The target is a DUF1858 domain-containing protein from Bacillota: MDFRSITVKECFDNPKAVAIIKEMAPSIMKYPIKLFNKKTCGEIFDLVVSKKILPEETAKKIEAAINEIL

The starting binder is a nanobody (VHH) of 126 residues: EVQLVESGGGLVQPGGSLRLSCAASGRTFLIFVMAWFRQAPGQEREFVAGINIDDRLRLYADSVRGRFTNSRDNSKNTLYLQMNSLRAEDTAVYYCAAFLDSDDGELGPSVFYFYWGQGTLVTVSS

The site is a patch of helix and loop where the target's nonpolar Pro32, Leu35, Phe36 and Leu47 lie among lysines. The binder's CDR1 residues Phe32 and Val33 meet target Phe36, while framework Phe47 and CDR2 Leu59 cover target Pro32 and Leu35. CDR3 reaches target Phe36, Lys39, Ile44, Leu47 and Lys51.

Numbering is sequential along each chain, without an antibody scheme, and residues belong to the binder unless assigned to the target. The parent sequence is the best design so far. All structures and outcomes are model predictions, so experiments might show something different.

True or false: relative to the starting sequence, N52S + D55N is predicted to favor binding.

Result: False; predicted binding is about the same. In CDR2, Asn52 hydrogen-bonds to the backbone of target Leu35, which Ser52 only grazes. Asn55 loses Asp55's faint contact with target Lys38. New CDR3 contacts, including a backbone hydrogen bond from Phe114 to target Lys51, may compensate. Neither substitution is kept.

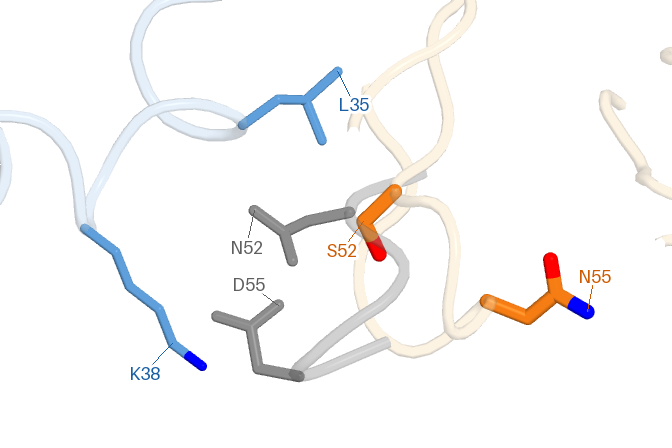
N52S + D55N beside target Leu35 and Lys38, with old side chains gray, new ones orange and target residues blue. Throughout, dashed lines are the polar contacts of just the one model drawn; the text counts only contacts that most of the models share.

Which tag fits the predicted binding of F32L + G50L + L57M: better, worse or tie?

Result: Worse. In the parent sequence, Phe32 rests against target Phe36 and Lys39, Gly50 brushes target Leu35, and Leu57 meets target Lys34. The mutant cannot be placed reliably, so lost aromatic packing in CDR1 and crowding in CDR2 are only possibilities.

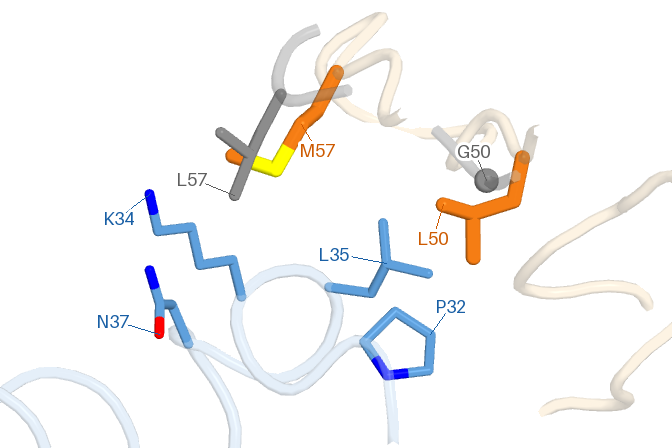
L57M + G50L with target Pro32, Lys34, Leu35 and Asn37.

Which direction does the predicted affinity move with F29S + S110P?

Result: Upward, and this mutant becomes the parent sequence. In CDR3, Ser110 has no lasting contact, whereas Pro110 lies against target Leu47 and Ser50. Phe37, Pro109 and Val111 also gain contacts with target Pro32, Asp46 and Glu43, respectively. Proline may steady the loop while adding nonpolar surface. Position 29 in CDR1 stays off the interface, though an indirect contribution cannot be excluded.

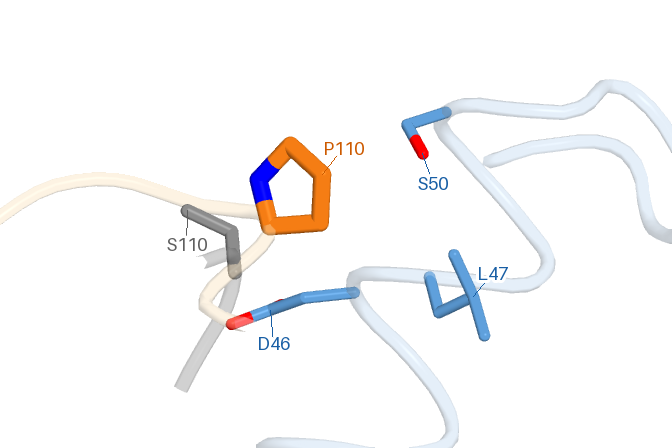
S110P with target Asp46, Leu47 and Ser50.

In what direction, if any, does L57V + F112W move predicted binding?

Result: Downward. Phe112 in CDR3 nestles among target Phe36, Lys39, Glu43, Ile44 and Leu47, but Trp112 retains only Leu47, suggesting that the larger ring fits poorly. The shorter Val57 only skims target Lys34 and Leu35. Elsewhere, losses include Glu44's salt bridge to target Lys30. Either substitution could be responsible.

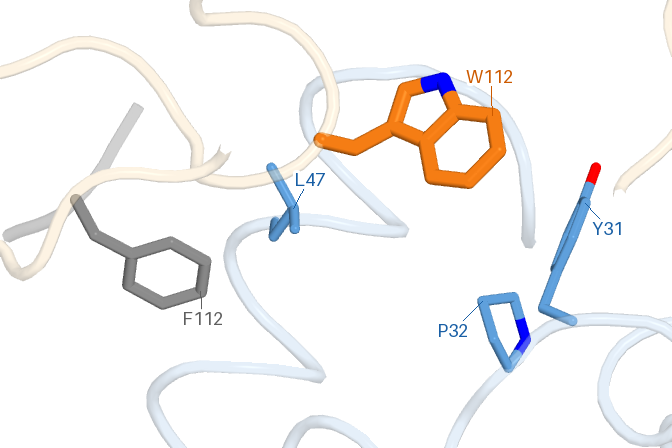
F112W with target Tyr31, Pro32 and Leu47, the old binder overlaid on the new pose.

How does P109R rate for predicted binding: helps, hurts or neutral?

Result: Neutral, so Pro109 stays. This CDR3 proline leans on target Asp46, while the arginine finds no stable partner despite its complementary charge. The proline's contact appears to matter little.

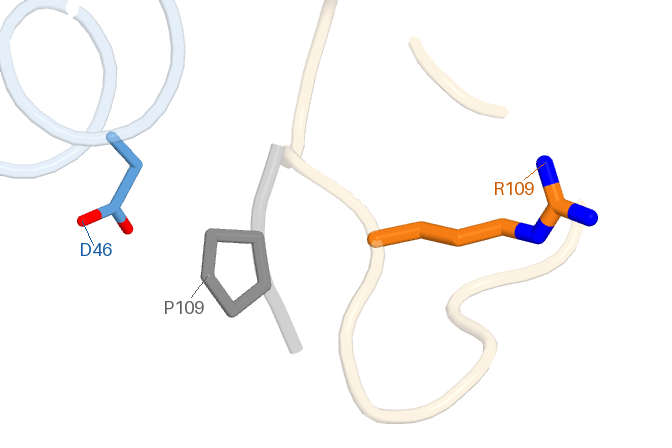
P109R with target Asp46.

True or false: relative to the parent sequence, F112W + F114Q is expected to favor binding.

Result: False; it is expected to disfavor binding. The mutant replaces both the closely surrounded Phe112 and Phe114, which lies against target Leu47 and Lys51. Extra bulk at 112 or polarity at 114 may be unwelcome, but there is no dependable model of the complex to show this.

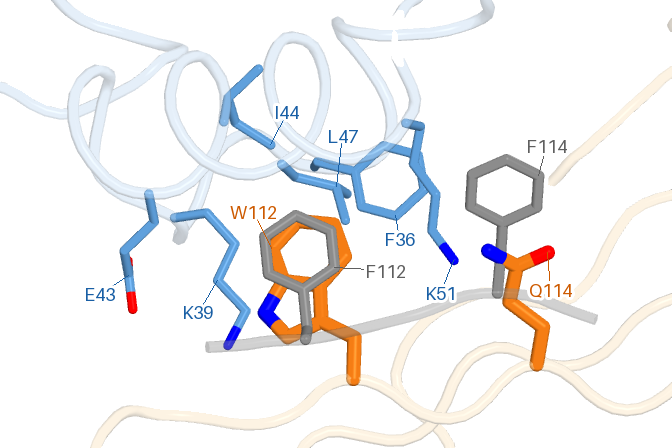
F112W + F114Q with target Phe36, Lys39, Glu43, Ile44, Leu47 and Lys51.

Is P109R + F112V + F114L predicted to be better, worse or a tie?

Result: Better by a large margin, and all three substitutions enter the parent sequence. Arg109 now forms a salt bridge with target Asp46. Val112 touches target Lys39, Glu43 and Leu47, while Leu114 keeps the packing against target Lys51 and adds a backbone hydrogen bond to it. Phe99 gains target Leu47 and Leu57 gains target Leu35, although Phe37 and Val111 lose some packing. Since P109R alone is neutral, the smaller side chains may let CDR3 settle where arginine becomes useful, but the individual contributions are unresolved.

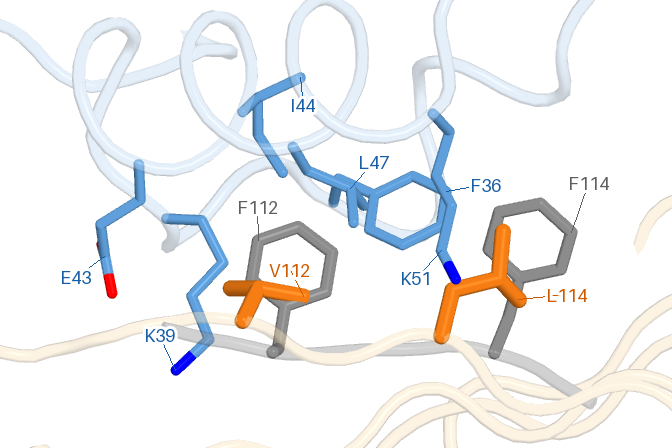
F112V + F114L with target Phe36, Lys39, Glu43, Ile44, Leu47 and Lys51.

Which way does the computed affinity move with F32H + L114W?

Result: Sharply downward. The more polar His32 gives up Phe32's hold on target Phe36 and Lys39. Trp114 spreads across target Tyr31, Leu47, Lys51 and Ile53, but the backbone hydrogen bond disappears, as do Glu44's salt bridge and Phe99's contact with target Leu47. A wider footprint for one residue need not improve the whole interface.

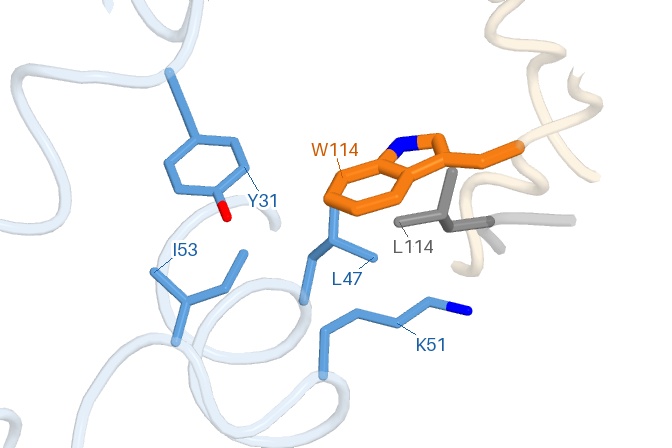
L114W with target Tyr31, Leu47, Lys51 and Ile53.

In what direction, if any, does L59Y + L114V shift modelled binding?

Result: Far downward. Leu59 covers target Pro32 and Leu35, whereas Tyr59 meets target Lys34 and Leu35, and neighboring Leu57 loses that leucine. Val114 still touches target Lys51 but lacks the hydrogen bond. Both the rearranged CDR2 packing and the lost bond may contribute.

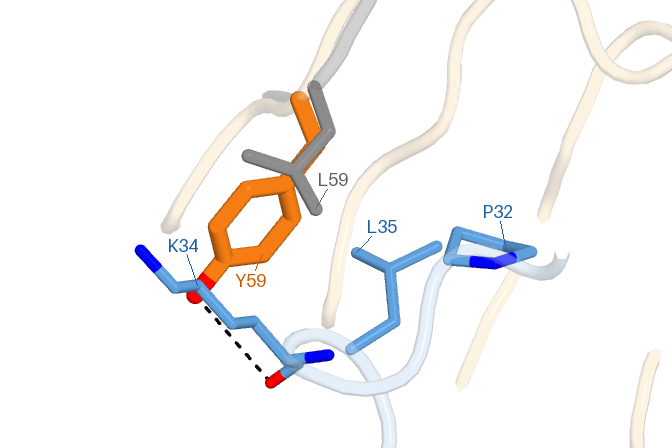
L59Y with target Pro32, Lys34 and Leu35.

Does N52I + V111P + L114V help predicted binding, hurt it or leave it alone?

Result: It hurts greatly. Ile52 lies against target Leu35, but its side chain cannot make asparagine's hydrogen bond, and Val114 again lacks the bond to target Lys51. Val33, Phe37 and Glu44 also lose contacts. Closer packing of Pro111 against target Glu43 and a salt bridge from Asp55 to target Lys38 apparently fail to compensate.

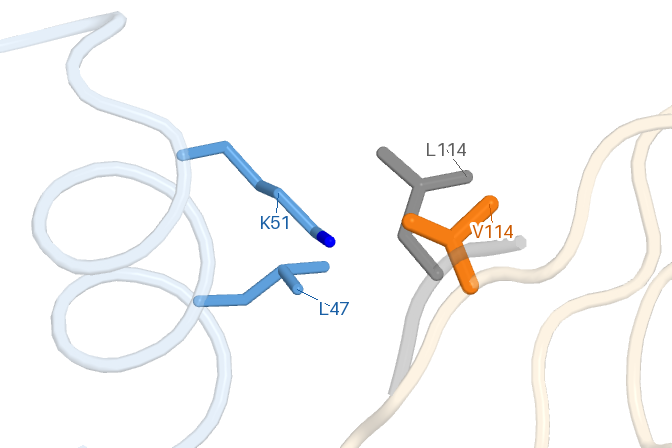
L114V with target Leu47 and Lys51.

True or false: F32L + F99P + L114F is predicted to bind better than the parent sequence.

Result: False; predicted binding is far worse. The substitutions remove the Phe32 and Phe99 rings that meet target Phe36 and restore a bulkier residue beside target Lys51. Proline might also distort CDR3. No trustworthy binding arrangement emerges, so these explanations remain tentative.

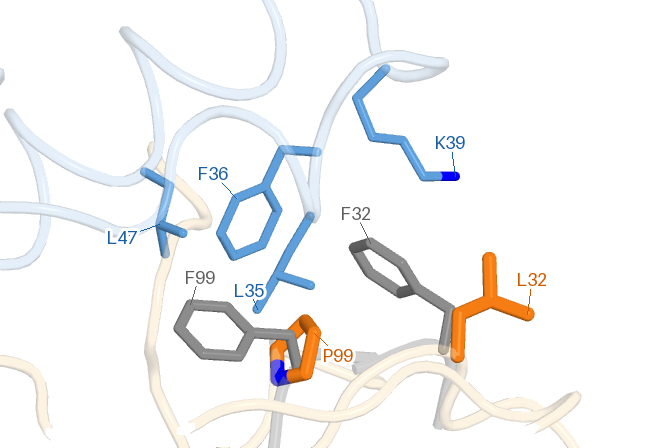
F32L + F99P with target Leu35, Phe36, Lys39 and Leu47, the mutant overlaid on the earlier design's pose.

Which tag does the prediction give F99A + V112F: better, worse or tie?

Result: Worse, by a wide margin. Phe99 spans target Phe36 and Leu47, while Ala99 scarcely reaches the former. Phe112 meets both but drops Val112's contacts with target Lys39 and Glu43, which pass to Val111. Phe37, Glu44 and Leu57 lose contacts too, suggesting that a ring at 112 cannot stand in for one at 99.

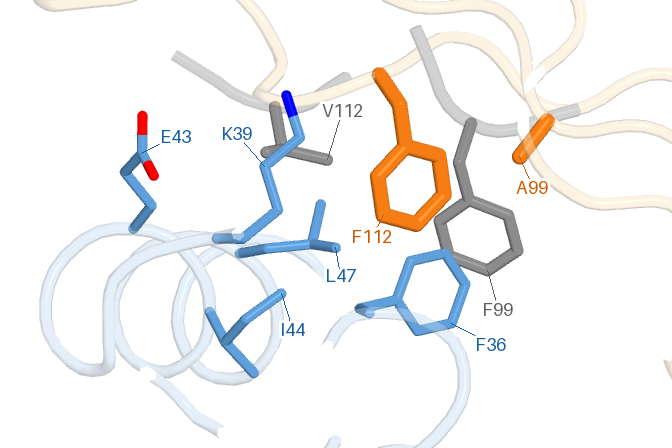
V112F + F99A with target Phe36, Lys39, Glu43, Ile44 and Leu47.

Which direction does the expected affinity take with L59Y + V112Y?

Result: Steeply downward. Large rings with hydroxyl groups replace Leu59, over target Pro32 and Leu35, and Val112, beside target Lys39, Glu43 and Leu47. Crowding is plausible, but the mutant's placement is too uncertain to reveal its contacts.

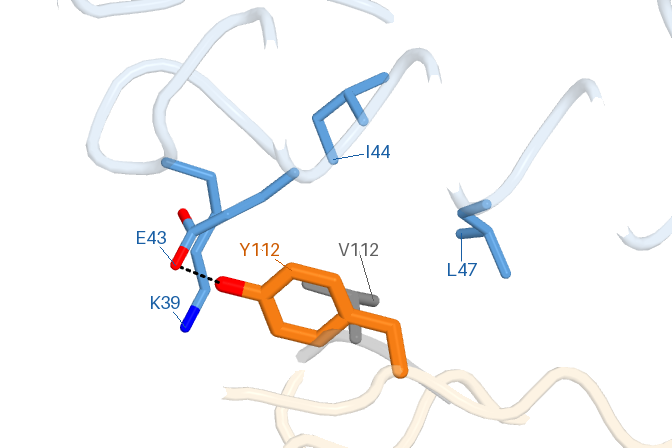
V112Y with target Lys39, Glu43, Ile44 and Leu47.

In what direction, if any, does F99W move computed binding?

Result: Downward. Trp99 keeps the contact with target Phe36 but loses target Leu47, and Leu57 comes away from target Lys34. This single substitution suggests that aromatic character is not enough: phenylalanine's shape seems better suited to bridging these nonpolar target residues.

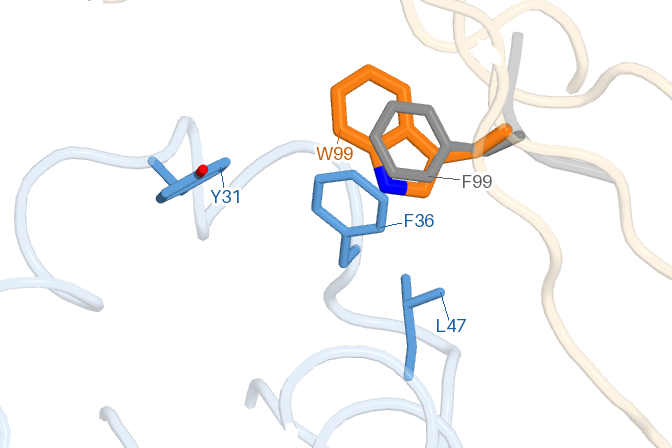
F99W with target Tyr31, Phe36 and Leu47.

How does D101S rate for modelled binding: helps, hurts or neutral?

Result: It helps, and Ser101 joins the parent sequence. Asp101 in CDR3 forms a salt bridge with target Lys39 but also sits near the negatively charged target Glu43. Uncharged serine hydrogen-bonds to the same lysine, probably preserving a useful polar link while relieving the repulsion.

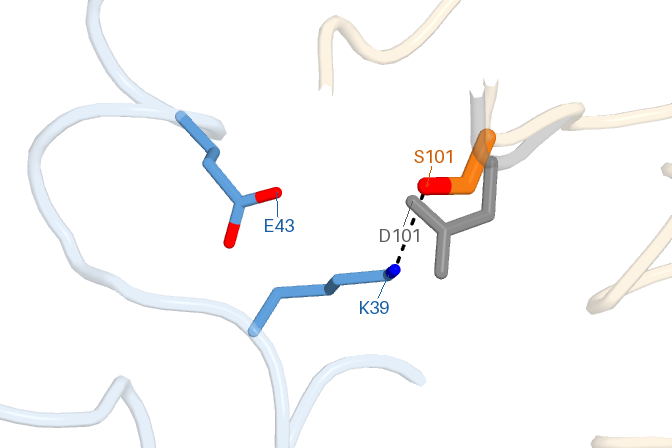
D101S with target Lys39 and Glu43.

True or false: relative to the parent sequence, D55P is predicted to favor binding.

Result: False; it strongly disfavors predicted binding. Asp55 only brushes target Lys38, and Pro55 has no persistent contact. However, nearby Leu57 loses both target Lys34 and Leu35. Proline's restricted backbone may reshape CDR2 and pull this neighbor away.

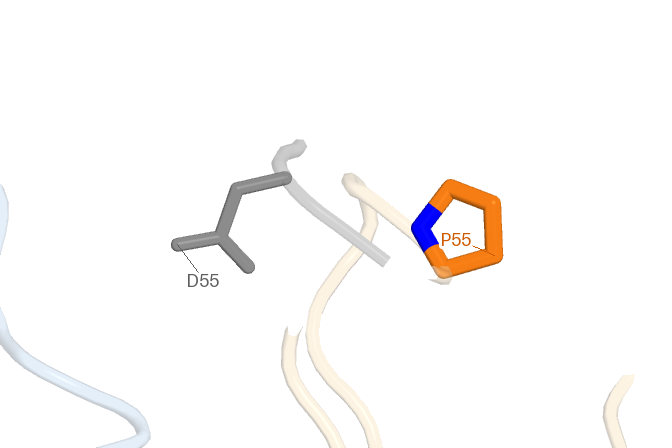
D55P with the old binder overlaid on the new pose and no target residue close enough to draw.

Is the predicted binding of R56G better, worse or a tie?

Result: A tie, so Arg56 stays. Neither arginine nor glycine at this CDR2 position engages the target consistently. Leu114 picks up a contact with target Leu47, without evident benefit.

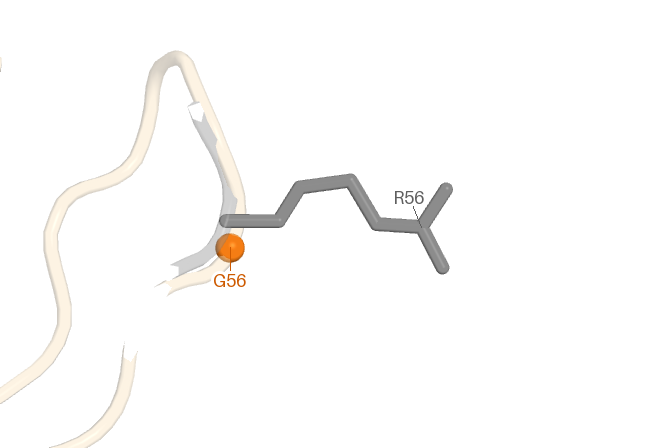
R56G, with no target residue close enough to draw.

The best design, predicted to bind far better than the start, carries F29S + D101S + P109R + S110P + F112V + F114L: EVQLVESGGGLVQPGGSLRLSCAASGRTSLIFVMAWFRQAPGQEREFVAGINIDDRLRLYADSVRGRFTNSRDNSKNTLYLQMNSLRAEDTAVYYCAAFLSSDDGELGRPVVYLYWGQGTLVTVSS

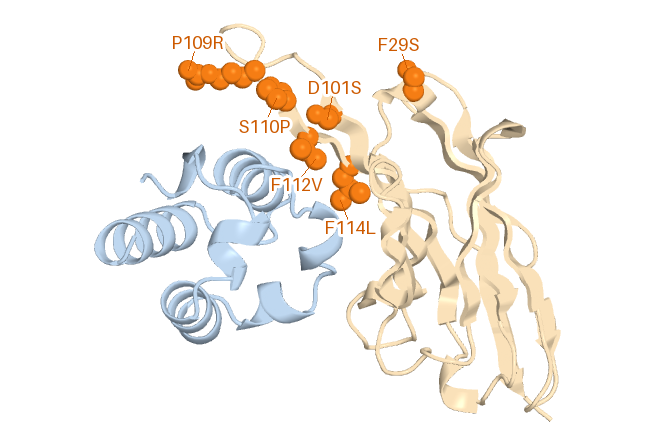
The whole final complex, with the target pale blue, the binder pale orange and side chains that differ from the start as orange spheres.

The predictions favor a binder that covers this target's nonpolar patch with closely fitted side chains. Phe32, Val33 and Phe99 meet target Phe36, with Phe99 also reaching target Leu47. Phe47, Leu57 and Leu59 cover the region of target Pro32, Lys34 and Leu35, and Phe37 meets target Tyr31. Hydrogen bonds complete the interface: Asn52 to the backbone of target Leu35, a backbone bond between Leu114 and target Lys51, and Ser101 to target Lys39, where a small neutral partner is preferred to aspartate.

In CDR3, the favored combination is proline at 110, compact valine at 112 and leucine at 114. Arg109 accompanies them, although its salt bridge is not among the final design's contacts. The predictions argue most directly against tryptophan at 99, aspartate at 101 and proline at 55. With less certainty, because the substitutions come in groups, they also discourage large rings at 112 and 114, valine at 114, tyrosine at 59, and giving up phenylalanine at 32 or shrinking it at 99.